The binder covers a mostly helical surface of a DUF934 domain-containing protein from Cellvibrionales, where aromatic and aliphatic side chains lie among charged ones and are bordered by loops.

Target sequence: MPQVLKDNCVVNDDWITLEESSETLPSGDVLLSYDQWQGFSEQITRHDGSVGVIIDGNAEIEEIIEPLLKLPLIAINFPKFADGRGFSAARLLRERFNYTGEIRAVGGFIRDQLYLLSRCGFNAFKFADDTDLSESAKSLKDFSETYQVSVEQKNPLFRRR

The starting binder is a 65-residue minibinder with the sequence: QLEKIYFILIDIEFLRMSIEYAEEKLAKASDEEREKREEYLRIYREGLRETIKEFVRLVIEYLKQ

In silico complex, binder last:
Amino acid sequence: MPQVLKDNCVVNDDWITLEESSETLPSGDVLLSYDQWQGFSEQITRHDGSVGVIIDGNAEIEEIIEPLLKLPLIAINFPKFADGRGFSAARLLRERFNYTGEIRAVGGFIRDQLYLLSRCGFNAFKFADDTDLSESAKSLKDFSETYQVSVEQKNPLFRRR
Amino acid sequence: QLEKIYFILIDIEFLRMSIEYAEEKLAKASDEEREKREEYLRIYREGLRETIKEFVRLVIEYLKQ
């Protein structure tokens, strides 16, 4: 049963990632690439479940974000863990657009990045390999407790500069 | 044009913080983990350098307008 780390918990992942060759939407909650989301626009209107979109980090994200804000899930694909464009996309969603849905990291990110990703606004993490989920959940729970205290005492950028 | 410069500065900030974290992990790495931690740090540093190059390109393009 596929799983995802969401809101500091390991939960079942009910989202079905649509295969590139698919011509129809399966029943239930479906996760589409951006190109698929554009191509299935009529079927999405009639779809009897939720739809989410996977954005690649190399897109001009600020131009495509606004129509996605209605979706309950926006996934951001990291082609590699050092690609910084996924960080700014999540930060924009939370801070500029006040997006309250799930922001999910997928692709080439690594466990060491969970702290920074959560600070950018990601609340869900789907590892390419699920072997690290229980250790990742423990690390993130401990960090979330510490981070919550730190945010209450937020300071360096506001103090100067 | 300025929007793109703003976004890339955000990306630079988080790459810089990623490097600081990776340096801390390398400093505490066991002999078994050291090569992996060095590889992560090298990749982050390369990512930051490439992102700074793009920042410079965008700034130059803006100033030509």

All structures and effects on binding are computed, not measured. Each design is made from the best one so far, the incumbent, and compared with it. Replacements are always in the binder.

## Design 1: I10Q and Y40M

Together, I10Q and Y40M likely disfavor complex formation. Q10 puts a polar amide in the binder's first helix, and M40 removes a ring from the second. Neither this variant nor the starting binder docks reliably in the model, so contacts cannot explain the difference.

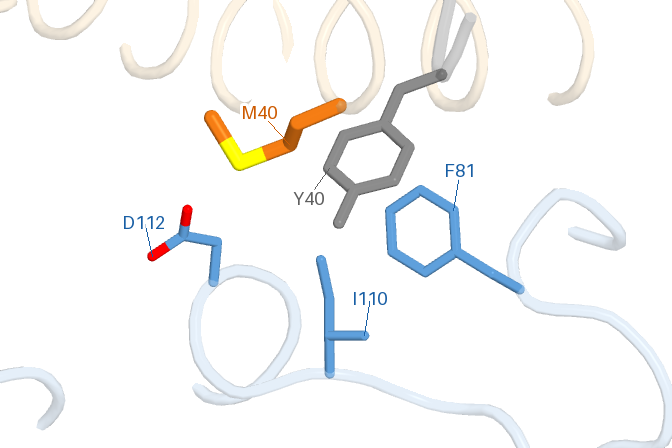
Y40M with target F81, I110 and D112, showing the old side chain in gray, the new one in orange and target residues in blue. Each close-up shows one of several predicted models, with close polar atoms joined by dashes; some don't hold up in repeat predictions, and the text doesn't count them.

## Design 2: I43E

The I43E variant is predicted to bind more strongly, and it becomes the incumbent. A well-defined complex now emerges, with E43 of the second helix resting against target F81. Glutamate may suit a partly exposed position, laying its methylenes on the ring while its charge stays solvated.

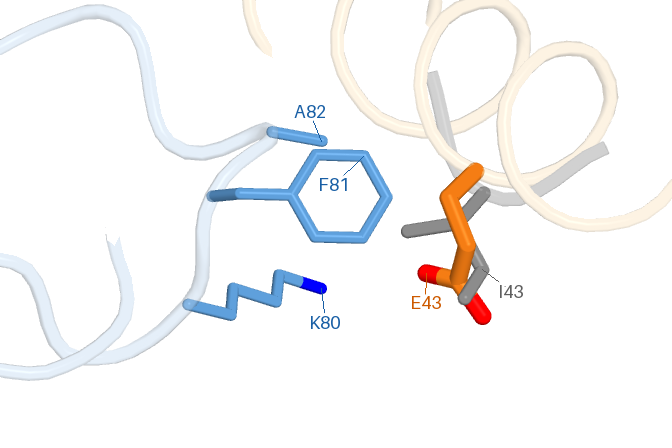
I43E with target K80, F81 and A82.

## Design 3: L15Y and R37K

With L15Y and R37K, the predicted result is a looser binder than the incumbent. Beforehand, L15 lies against target G84 and R37 forms a salt bridge with target D112; afterwards, the docking is uncertain. Tyrosine may crowd the backbone at the glycine, or lysine may pair less well with the aspartate.

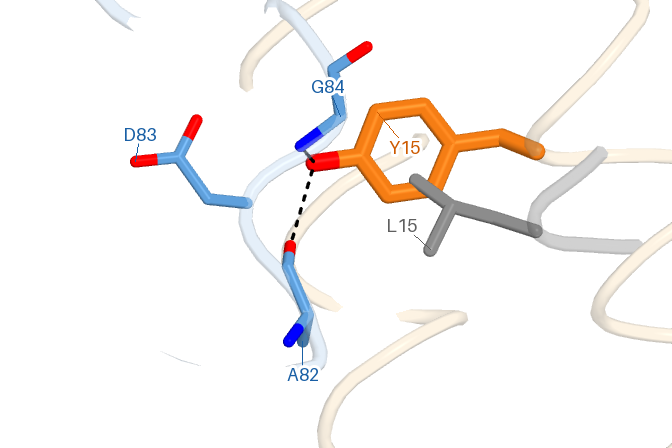
L15Y with target A82, D83 and G84.

## Design 4: S18H

Set against the incumbent, the S18H variant is predicted to bind about equally. S18, in the first helix, only grazes target L116, whereas histidine reaches target F87, Q113 and L116. The added contact brings no evident benefit here, and serine stays.

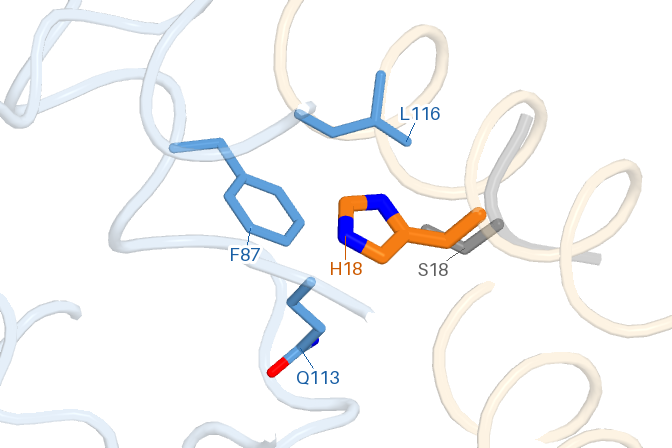
S18H with target F87, Q113 and L116.

## Design 5: D11S and Y44D

D11S with Y44D likely disfavors complex formation by a large margin. In the incumbent, D11 touches target G84 and R85 and hydrogen bonds to target S88, while Y44 covers target F81 and A82 and hydrogen bonds to Q113. The variant has no dependable binding mode. Swapping a ring for a charge on that nonpolar patch is a plausible cause, though D11S may contribute.

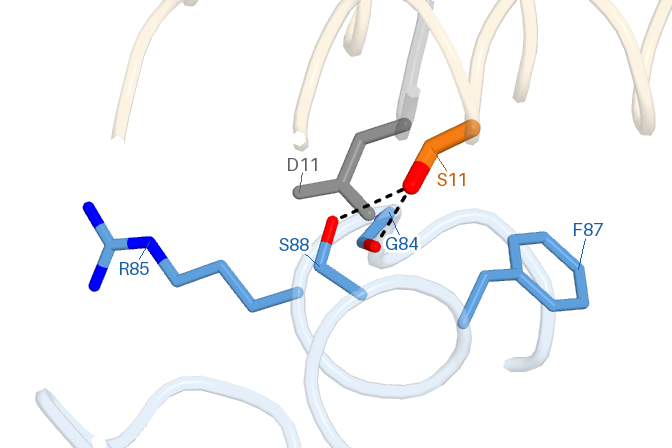
D11S with target G84, R85, F87 and S88.

## Design 6: Y6R

The Y6R variant is expected to bind on par with the incumbent, which is retained. Arginine turns a glancing contact with target E95 into a salt bridge, and binder F7 gains contact with target R91. However, binder K4 loses its salt bridge to target E63, so the changes may cancel.

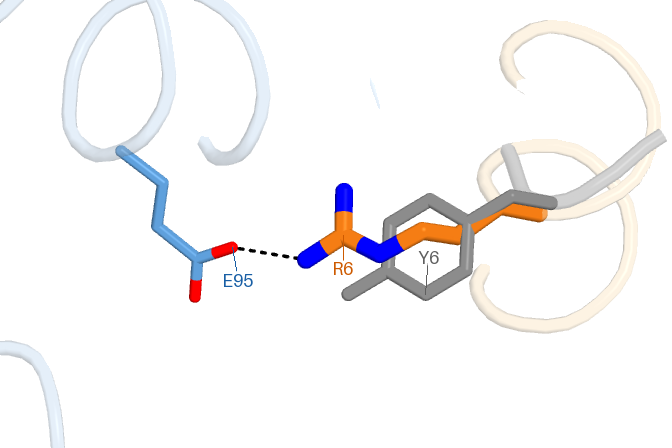
Y6R with target E95.

## Design 7: D11L and E43V

D11L and E43V together yield a binder that is expected to be looser. Leucine cannot supply the side-chain hydrogen bonding of D11 to target S88, and valine is shorter than the glutamate that reaches target F81. The variant cannot be placed with confidence, and either replacement could be responsible.

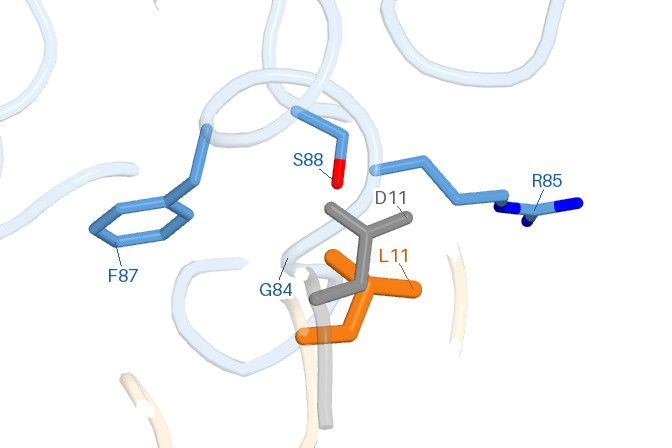
D11L with target G84, R85, F87 and S88.

## Design 8: Y21M and Y40I

Comparing the Y21M and Y40I variant with the incumbent, the prediction is tighter binding, and both replacements are kept. Position 21, in the first helix, trades contacts with target D112 and F143 for one with L116. I40 stays on target F81 but lacks the tyrosine's contact with I110, and binder K25 gains a salt bridge to target D112. The smaller nonpolar side chains may let the helices seat better.

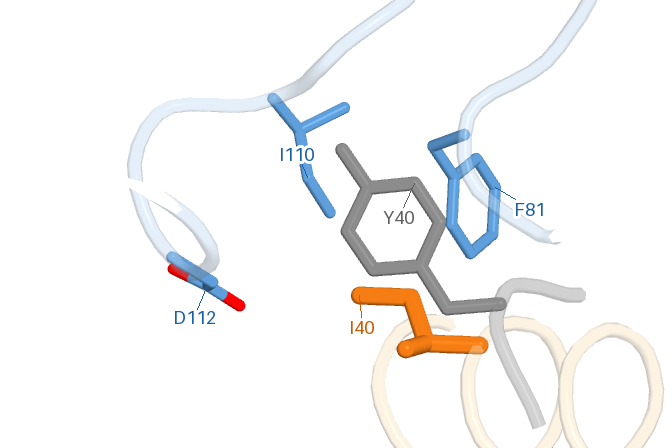
Y40I with target F81, I110 and D112.

## Design 9: E3P and S18H

E3P combined with S18H likely favors complex formation, giving a new incumbent. P3, near the start of the first helix where proline is easily tolerated, brushes target E62 and forfeits the glutamate's salt bridge to target R96. H18 again reaches target F87, Q113 and L116. Binder L15, I40 and Y44 gain contacts with target F87, I110 and Q113, respectively, while binder I10 leaves target R91. S18H alone was neutral in an earlier background, so the gain may depend on P3 or on the intervening replacements.

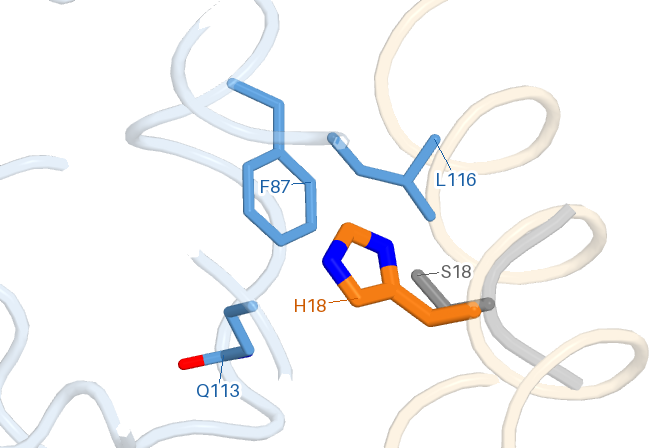
S18H with target F87, Q113 and L116.

## Design 10: I10R and E43K

The I10R and E43K variant is predicted to bind far more weakly. I10 had rested on target S88 and E43 on target F81, but no reliable complex remains. Both replacements add positive charge, which may be unwelcome near target R91 and K80.

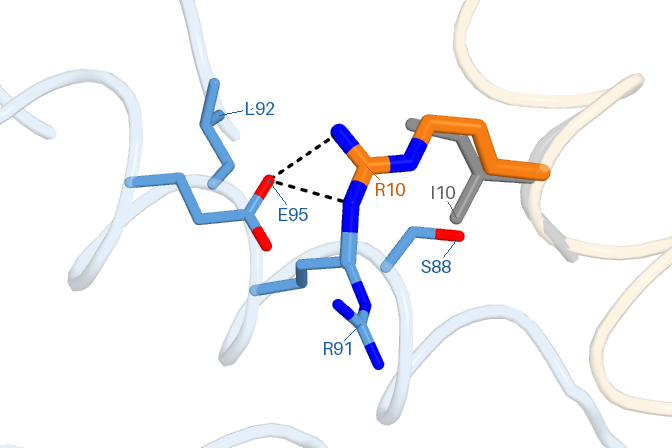
I10R with target S88, R91, L92 and E95.

## Design 11: I10L and Y44K

When I10L and Y44K are evaluated together, the predicted binder is much looser and its placement uncertain. Leucine is a conservative change beside target S88, whereas lysine removes the ring that covers target F81, A82 and Q113. As in design 5, a charge at position 44 is the likelier cause, although it is not isolated.

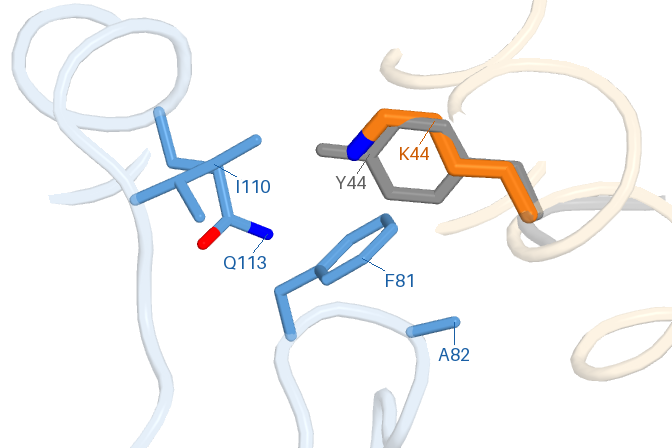
Y44K with target F81, A82, I110 and Q113, with the variant laid onto the earlier design's pose.

## Design 12: Y6R

Y6R versus the present incumbent: predicted binding is about the same, and tyrosine stays. Neither side chain touches the target consistently in this background, which may explain the indifference. Binder Y44 loses its packing against target Q113 at no apparent cost.

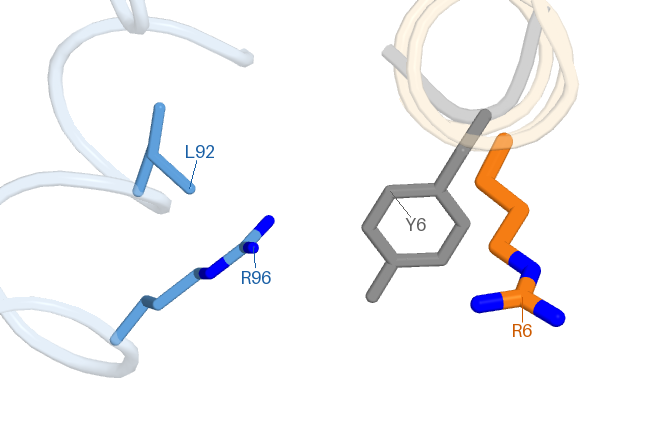
Y6R with target L92 and R96.

## Design 13: I10F and I40F

I10F with I40F likely disfavors complex formation strongly. F10 extends from target S88 to F87 and R91, and F40 keeps the contacts with target F81 and I110, but binder Y44 no longer packs against target Q113. The contacts hardly explain so large a drop; the added bulk may keep the helices from settling.

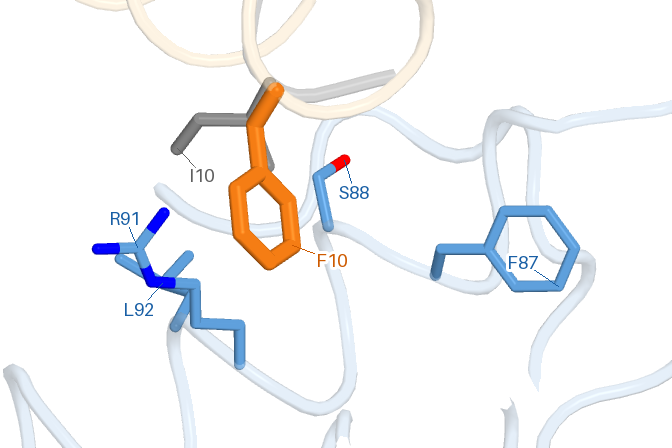
I10F with target F87, S88, R91 and L92.

## Design 14: D11Q and H18W

The D11Q and H18W variant is predicted to show weaker binding. Q11 still touches target G84 and R85 but drops the hydrogen bonds to S88, to which the backbone of binder F7 now bonds. W18 adds target L117 to the histidine's partners, yet binder L15 and Y44 lose packing against target F87 and Q113, respectively. The larger side chains may displace their neighbors.

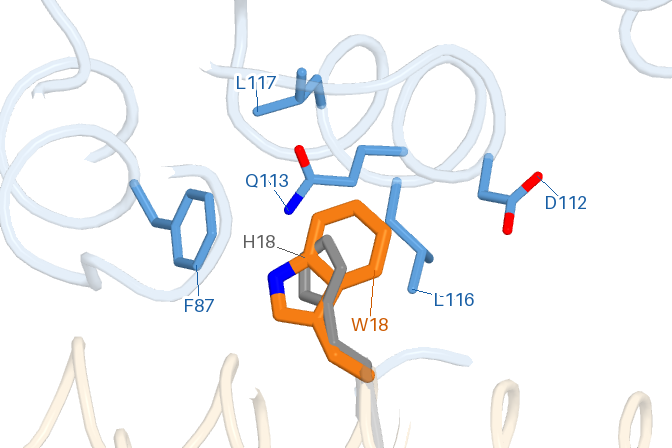
H18W with target F87, D112, Q113, L116 and L117.

## Design 15: Y44F

Y44F produces a binder predicted to be tighter, and it is carried forward. The ring still covers target F81, A82 and Q113, although the hydrogen bond to Q113 disappears. Binder M17 and M21 gain contacts with target F158 and D112, respectively. This site appears to want the nonpolar ring rather than the hydroxyl, consistent with the losses that accompany aspartate and lysine.

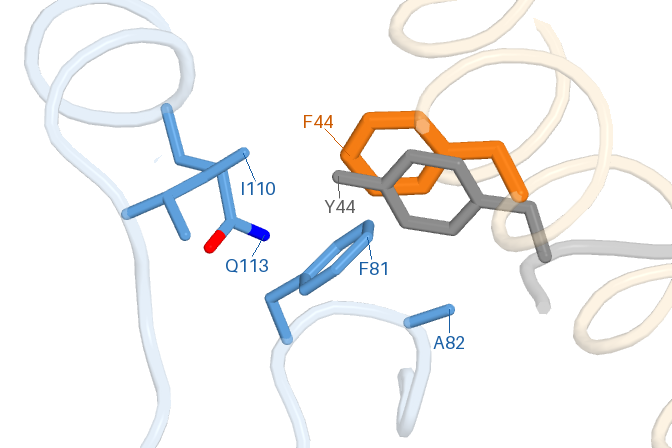
Y44F with target F81, A82, I110 and Q113.

## Design 16: D11A and M17E

For D11A and M17E against the incumbent, the prediction is far tighter binding, and both are adopted. A11 stays on target G84 and gives up the aspartate's hydrogen bonds to target S88, bonding to it through the backbone instead. E17 keeps contact with target L116 but not F158. Binder K4, Y6 and F7 gain contacts with target A59, L92 and N58, respectively, while binder K25 loses its salt bridge to target D112.

Alanine may let the first helix sit closer without burying a charge. That fits the losses with leucine and glutamine, and the small serine was tested only alongside Y44D. The contribution of M17E cannot be separated.

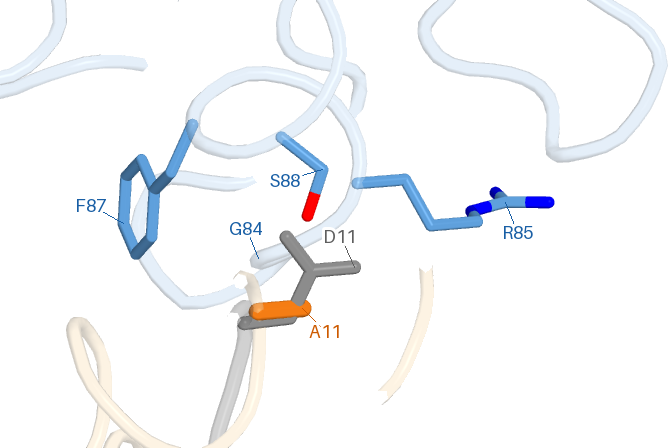
D11A with target G84, R85, F87 and S88.

## What the predictions favor

The best binder overall is design 16, which docks confidently and is predicted to bind far better than the start. It carries E3P, D11A, M17E, S18H, Y21M, Y40I, I43E and Y44F.

Final sequence: QLPKIYFILIAIEFLREHIEMAEEKLAKASDEEREKREEILREFREGLRETIKEFVRLVIEYLKQ

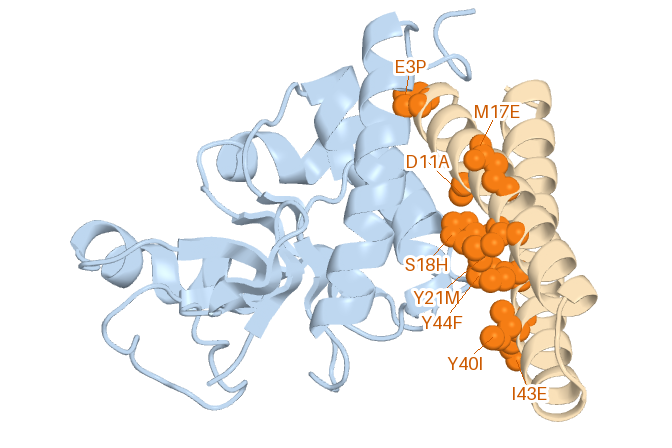
The final complex, with the target in pale blue, the binder in pale orange and side chains that differ from the start as orange spheres.

Along the binder's first helix, the predictions favor nonpolar side chains against the target stretch from G84 to L92. Aromatic F7 spans target N58, A59, I61, R85, S88, A89 and L92, and F14 covers target F87, R91 and C120, although neither position was varied. Isoleucine suits position 10, a small residue such as alanine position 11, and leucine position 15. Binder E17, H18 and M21 surround target L116, with H18 hydrogen bonding to target Q113.

On the second helix, the predictions favor aliphatic I40, acidic E43 and aromatic F44 around target F81. Salt bridges from binder K4 to target E60 and from binder R37 to target D112 flank the interface.

The features to avoid, inferred mostly from paired replacements, are charge at binder position 44, positive charge at 10 or 43, and extra bulk at 10, 11, 15, 18 or 40. Additional contacts alone do not ensure better predicted binding to this surface.